# Tuning a minibinder against an AraC-type protein

The target is an AraC-type arabinose-binding/dimerisation domain-containing protein from Flavobacteriales.

Target sequence: MKAFRIQNDKNGNSYFEEGTLPEYFDFHSERFIIQTKIEEYQKHQHQAPRYQYVITLKGKLKFTTSDDKHFIIEPGILLIAKDTAGEGHSWEIIDGNEWHRIYIVPNQNAPDGFIPDN

Starting binder: MRIETIEIFVPYDTDNPELLKKQEENLEKAQRRIQRALKGYKGPIDQKIRVILREDPEGIVLLVEITVKD

The structures and binding effects described here, however plausible, are computed rather than measured.

## 1. R54->K and E55->K

Problem: The binder's R54 rests on target Y24. Its E55 touches target M1 and pairs backbones with target E23, bringing two negative charges together. Do R54->K and E55->K reduce predicted affinity?

Solution: No, it seems to increase, and this variant becomes the parent. Both lysines keep those contacts, and K55 adds a salt bridge to target E23. Turning repulsion into attraction probably helps, though neither mutation is tested alone.

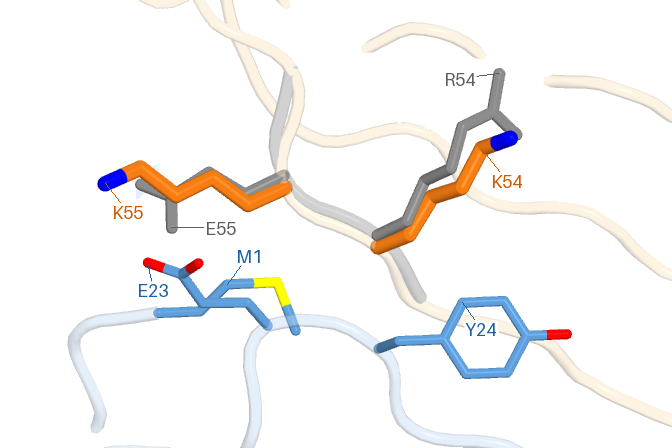
E55->K and R54->K beside target M1, E23 and Y24, with old side chains gray, new ones orange and target residues blue. Each close-up shows one of several predicted models, with close polar atoms joined by dashes; the text counts only contacts that most of the models share.

## 2. K48->Q and L62->M

Problem: The binder's loop residue K48 grazes target S29, while L62, in strand 3, nestles against target F32, I55, I102 and I104. Do K48->Q and L62->M push modelled affinity up or down?

Solution: Neither direction, it seems, so the parent stays. Q48 makes no lasting contact, and M62 keeps target F32 and I104. Methionine may be hydrophobic enough to stand in for leucine.

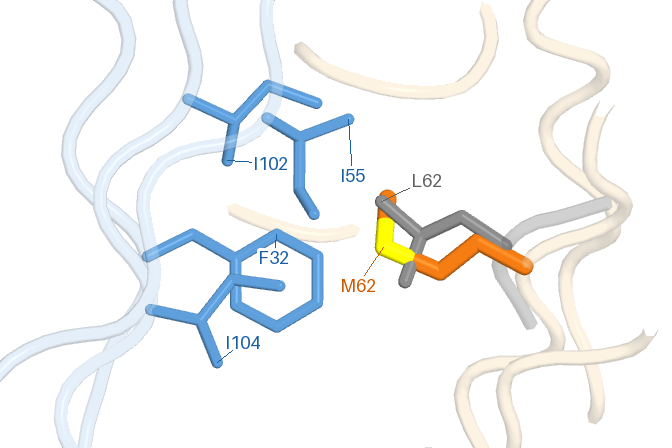
L62->M among target F32, I55, I102 and I104.

## 3. L27->Y, R50->I and L53->F

Problem: The binder's helix residue L27 touches target I34 and L57. In strand 2, R50 forms a salt bridge with target D26, and L53 meets target F25, F27 and I55. Does predicted binding get worse or better with L27->Y, R50->I and L53->F?

Solution: Much worse, most likely, and the parent stands. No reliable binding arrangement emerges. Crowding by the aromatic rings and loss of the salt bridge are both plausible causes.

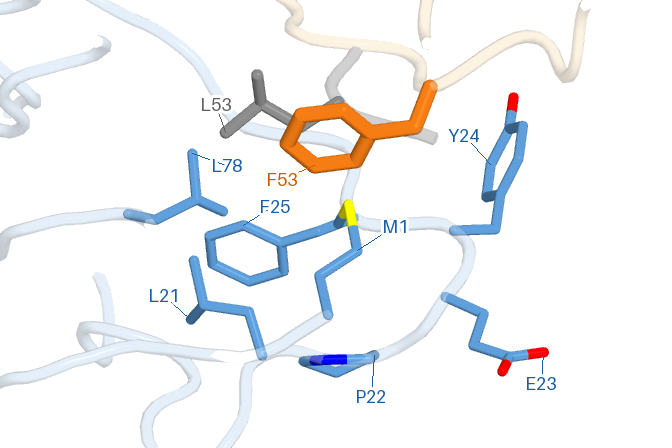
L53->F, overlaid on the parent's pose, near target L21, F25 and L78.

## 4. T14->V, Q31->I and L62->E

Problem: The binder's loop residue T14 touches target P75, its helix residue Q31 brushes target I34, and L62 faces the hydrophobic patch around target F32. Do T14->V, Q31->I and L62->E lower computed affinity?

Solution: Yes, it seems to fall sharply, and the variant is dropped. Its position on the target is uncertain. E62 is the main suspect, because burying a charge among nonpolar side chains is costly.

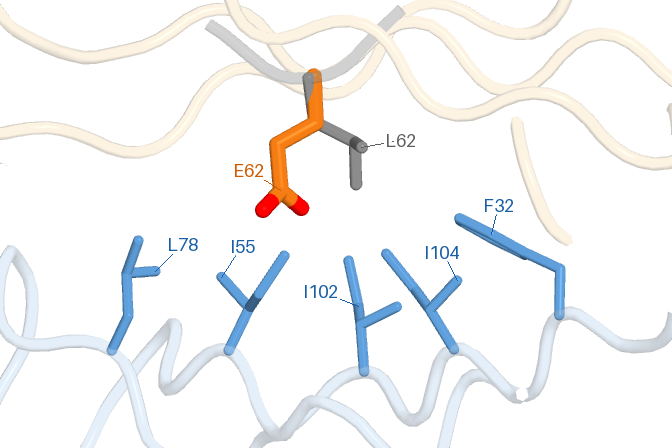
L62->E, overlaid on the parent's pose, among target F32, I55, I102 and I104.

## 5. Q23->F and R50->D

Problem: The binder's helix residue Q23 skims target L57, and R50 pairs with target D26. Which way do Q23->F and R50->D move predicted affinity?

Solution: Far down, leaving the parent in place. The variant finds no convincing fit. D50 would probably repel target D26, although the bulky F23 may also interfere.

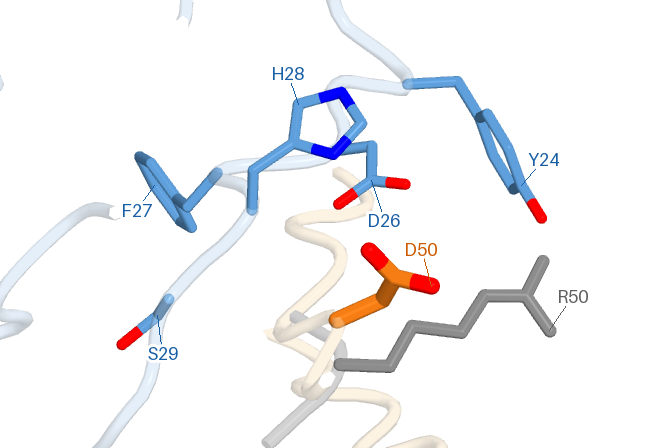
R50->D near target Y24, D26 and H28.

## 6. I49->V and V64->I

Problem: The binder's I49, in strand 2, pairs backbones with target S29 and touches target R31. V64, in strand 3, meets target F32. Is modelled binding worse or better with I49->V and V64->I?

Solution: Most likely neither, and the parent remains. V49 loses target R31 but keeps the backbone bond, and I64 still reaches target F32. These similar, branched side chains apparently do much the same job.

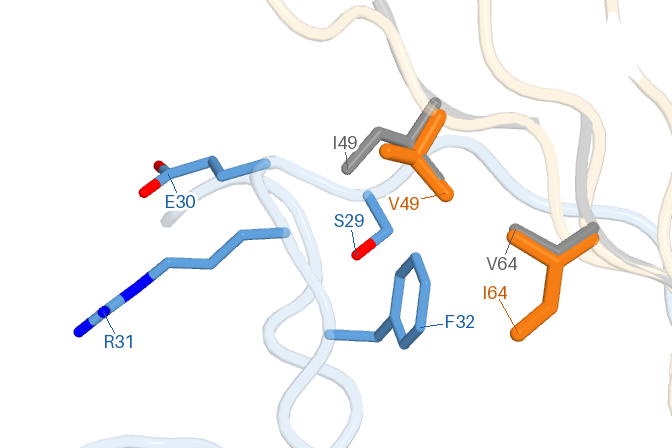
I49->V and V64->I beside target S29, R31 and F32.

## 7. D15->E and E24->D

Problem: Neither the binder's loop residue D15 nor its helix residue E24 touches the target consistently. Do D15->E and E24->D reduce expected affinity?

Solution: No, it seems to rise, and both mutations carry forward. The new residues keep their negative charge and also lack stable contacts, so the interface offers no clear explanation.

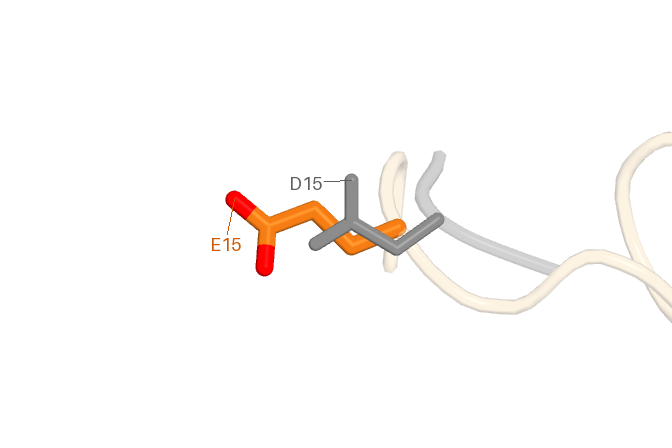
D15->E, with no target residue close enough to draw.

## 8. R50->H, I60->W and V64->L

Problem: The binder's R50 pairs with target D26. In strand 3, I60 lies against target M1, G76 and L78, and V64 against target F32. Do R50->H, I60->W and V64->L send predicted affinity up or down?

Solution: Steeply down, so none is kept. H50 trades the salt bridge for a hydrogen bond, W60 retains only target M1, and L64 merely grazes target F32 and I102. The binder's Y12, L27 and L53 also lose contacts, suggesting that the added bulk disturbs the wider fit.

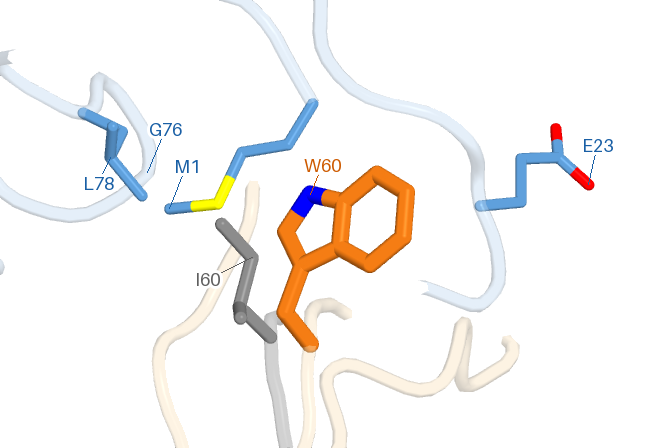
I60->W near target M1, G76 and L78.

## 9. Q23->L and L27->V

Problem: In the current parent, Q23 hydrogen-bonds to the backbone of target L57, and L27 leans on target I34 and L57. Does computed binding weaken or strengthen with Q23->L and L27->V?

Solution: It most likely weakens, and the parent stays. The binder sits differently, with L23 on target F32 and I34 and V27 lacking a regular partner. Losing the hydrogen bond and shortening residue 27 may unseat the helix.

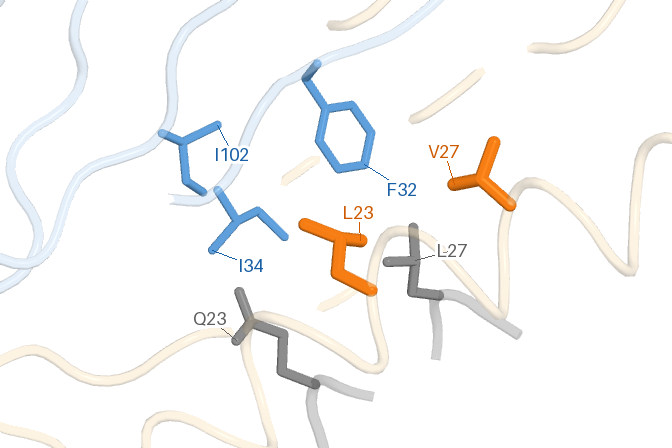
L27->V and Q23->L near target F32, I34 and I102, with the parent overlaid on the new pose.

## 10. Q23->L, L27->V and L62->V

Problem: The parent's Q23 and L27 still engage target L57, and its L62 touches target I102 and I104. Do Q23->L, L27->V and L62->V together reduce predicted affinity?

Solution: No, it seems to increase, giving a new parent. The binder shifts: L23 meets target L57 and K58, V27 brushes target I34 and L57, and V62 touches target F32. Its D24 gains a salt bridge to target K58, and Q47 takes over I49's backbone bond to target S29.

Only L62->V separates this variant from the previous one, so it accounts for the turnaround in this background. The smaller side chain may give the altered helix room to settle.

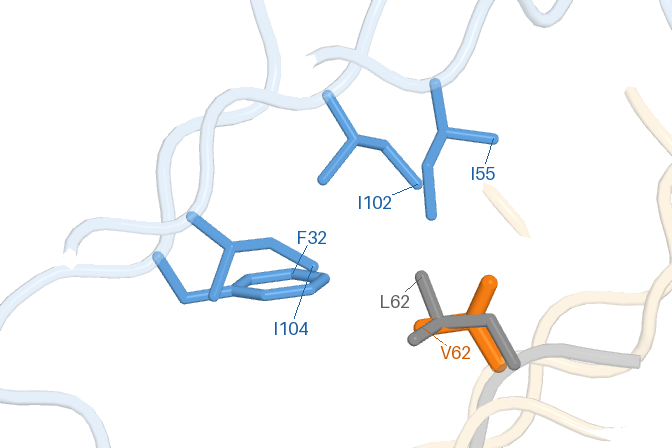
L62->V among target F32, I55, I102 and I104.

## 11. V27->M, Q47->I and I52->K

Problem: The binder's V27 skims target I34 and L57, loop residue Q47 hydrogen-bonds to the backbones of target S29 and F32, and I52, in strand 2, touches target Y24. Do V27->M, Q47->I and I52->K push modelled affinity up or down?

Solution: Down, and the parent holds. M27 reaches target I34, T36, L57 and H100, I47 lies along target S29 to F32, and K52 keeps target Y24. The lost hydrogen bond to target F32 may matter, but the broader packing leaves the decline hard to explain.

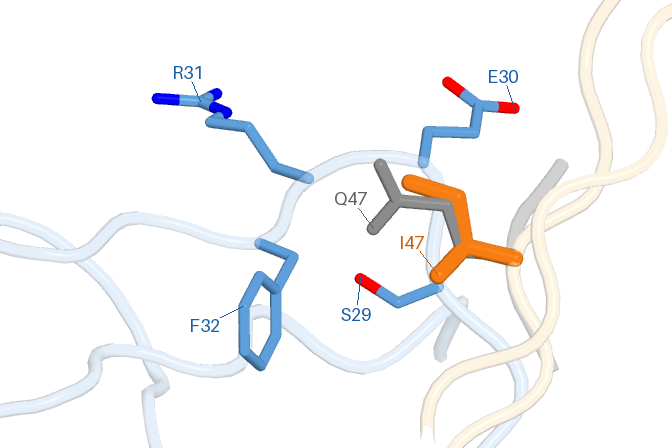
Q47->I beside target S29, E30, R31 and F32.

## 12. I8->L and P11->Y

Problem: In the binder's strand 1, I8 lightly contacts target F32, I34, L57 and I102, and P11 grazes target P75. Is predicted binding worse or better with I8->L and P11->Y?

Solution: Better, most likely, and this becomes the parent. L8 settles on target F32, while Y11 only brushes target P75. The binder's I49 and V51 regain backbone bonds to target S29 and F27 as D46 and Q47 give up hydrogen bonds. The benefit may therefore come indirectly, through strand pairing.

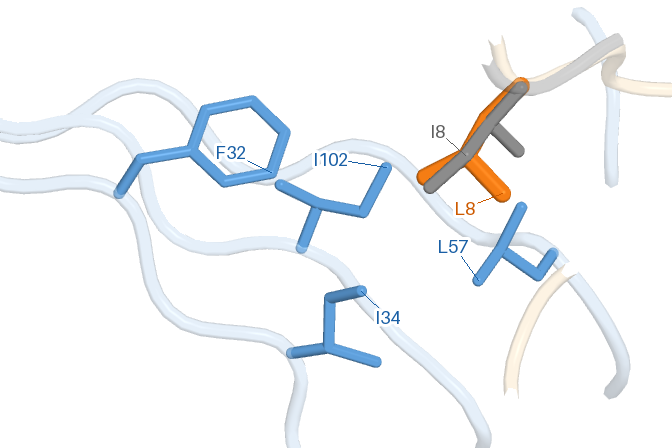
I8->L near target F32, I34, L57 and I102.

## 13. I49->R and L53->Y

Problem: The binder's I49 and L53 pair backbones with target S29 and F25. I49 also touches target R31 and F32, and L53 meets target M1, F27 and I55. Do I49->R and L53->Y lower expected affinity?

Solution: Yes, it seems to plunge, so both are discarded. The complex cannot be modelled with confidence. R49 could repel target R31, and Y53, like phenylalanine earlier, may be too large.

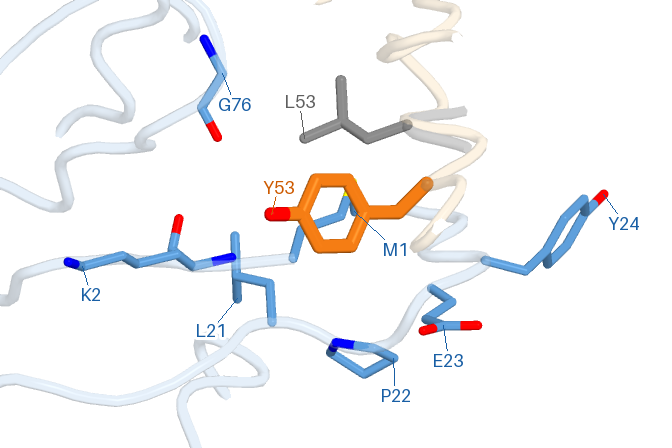
L53->Y, overlaid on the parent's pose, near target M1, L21 and Y24.

## 14. D24->W, I49->T and I52->K

Problem: The binder's D24 pairs with target K58, I49 bonds to target S29, and I52 rests on target Y24 and D26. Where do D24->W, I49->T and I52->K take predicted affinity?

Solution: A long way down, and the parent is retained. W24 has no stable partner, T49 just grazes target H28, and K52 keeps only target D26. Losing both a salt bridge and a backbone bond probably contributes.

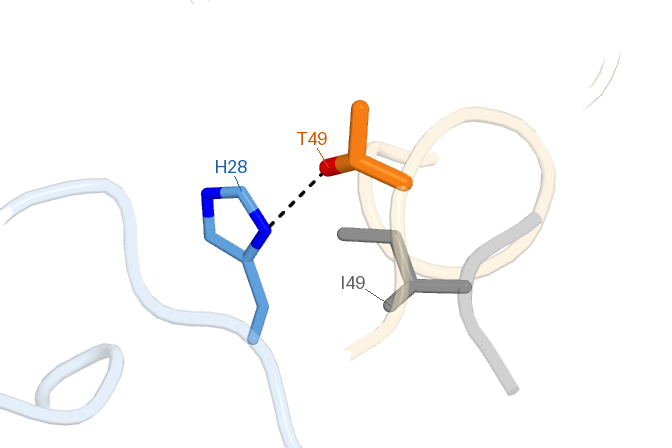
I49->T near target H28, with the parent overlaid on the new pose.

## 15. L53->V and K55->M

Problem: The binder's L53 contacts target M1, F25, F27 and I55, while K55 touches target M1 and E23, now without a salt bridge. Does modelled binding get worse or better with L53->V and K55->M?

Solution: Worse, most likely, so neither is adopted. M55 preserves lysine's contacts. V53 keeps its backbone bond but loses packing against target F25 and I55, suggesting that valine is too short.

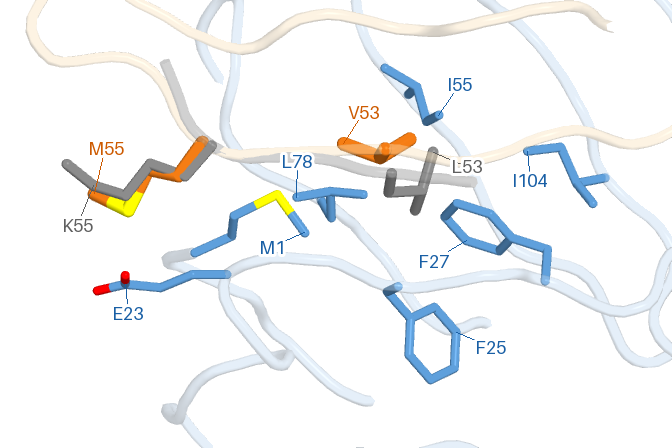
L53->V and K55->M near target M1, E23, F25, F27 and I55.

## 16. V10->F and K54->W

Problem: The binder's V10, in strand 1, touches target P75, and K54 lies against target Y24. Do V10->F and K54->W reduce computed affinity?

Solution: Yes, it seems to drop greatly, and the parent stays. F10 contacts target L57 instead, while W54 remains on target Y24. The binder's L23 loses target K58 and its V51 loses target F32, so the large rings may distort the fit.

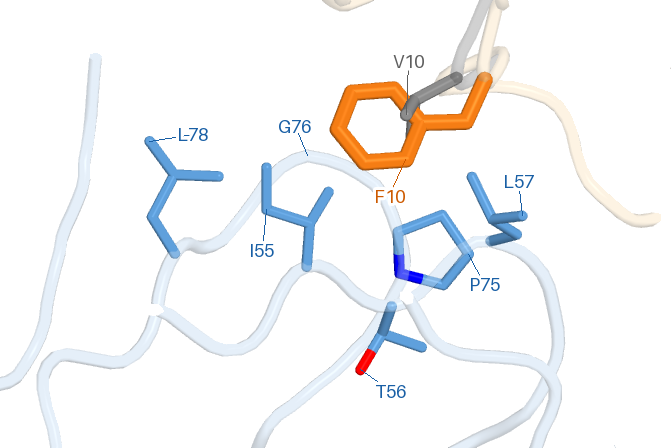
V10->F near target L57, P75 and G76.

## 17. L8->I, I45->E and V64->A

Problem: The binder's L8 and V64 both touch target F32, while loop residue I45 has no consistent contact. Do L8->I, I45->E and V64->A move predicted affinity up or down?

Solution: Up, and all three are kept. I8 meets target F32, I34 and I102, A64 retains target F32, and E45 skims target S29 and E30. The binder's D46 gains a backbone hydrogen bond to target N107. Alanine may allow a closer fit, but its effect is not isolated. Position 8 has now changed in both directions in improved variants, so neither residue is clearly superior.

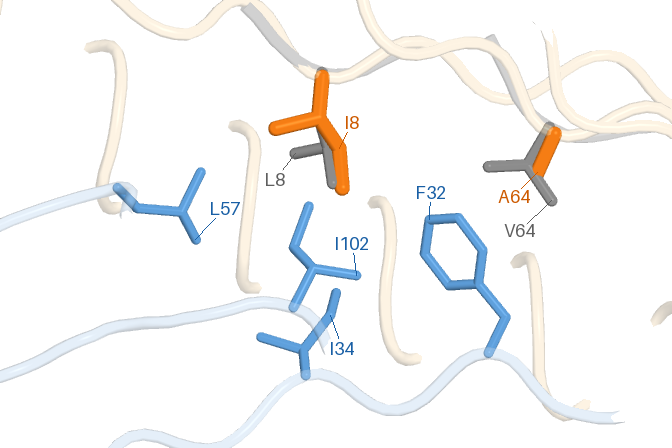
L8->I and V64->A among target F32, I34, L57 and I102.

## What this target wants

Variant 17 is the best design overall, with far better predicted binding than the start.

Final binder: MRIETIEIFVYYDTENPELLKKLDENVEKAQRRIQRALKGYKGPEDQKIRVILKKDPEGIVVLAEITVKD

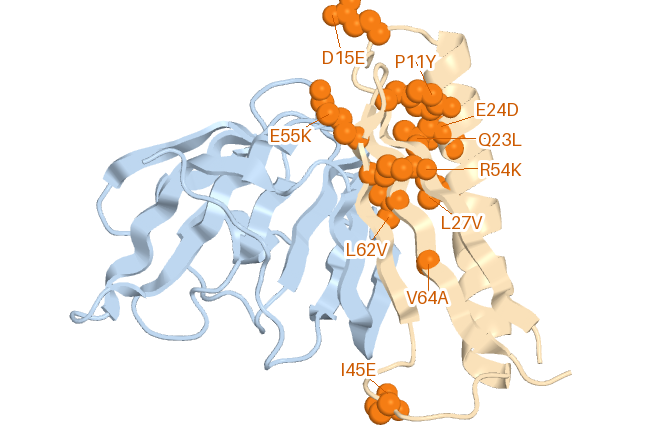
The final complex, with the target pale blue, the binder pale orange and side chains that differ from the start as orange spheres.

The predictions favor a binder strand that pairs with the target's backbone, joining binder I49, V51, L53 and K55 to target S29, F27, F25 and E23. Medium-sized hydrophobic side chains suit positions 49, 51 and 53. Complementary charges are also favored: binder R50 opposite target D26, binder D24 opposite target K58, and lysine rather than glutamate at binder position 55, near target E23.

Against the target's hydrophobic surface around F32, I34, I55 and L57, the predictions favor compact nonpolar residues, namely the binder's I8, L23, V27, V62 and A64. Its V10 and I60 cover the area around target P75 and L78. These choices depend on each other, since L23 and V27 fare well only once V62 joins them.

The models disfavor variants that replace the binder's R50, put a charge at 62, put polar residues at 49 or lysine at 52, shorten L53, or add aromatic bulk at 10, 23, 24, 27, 53, 54 or 60. Each of those mutations comes with others, so they are patterns to avoid rather than individually established causes.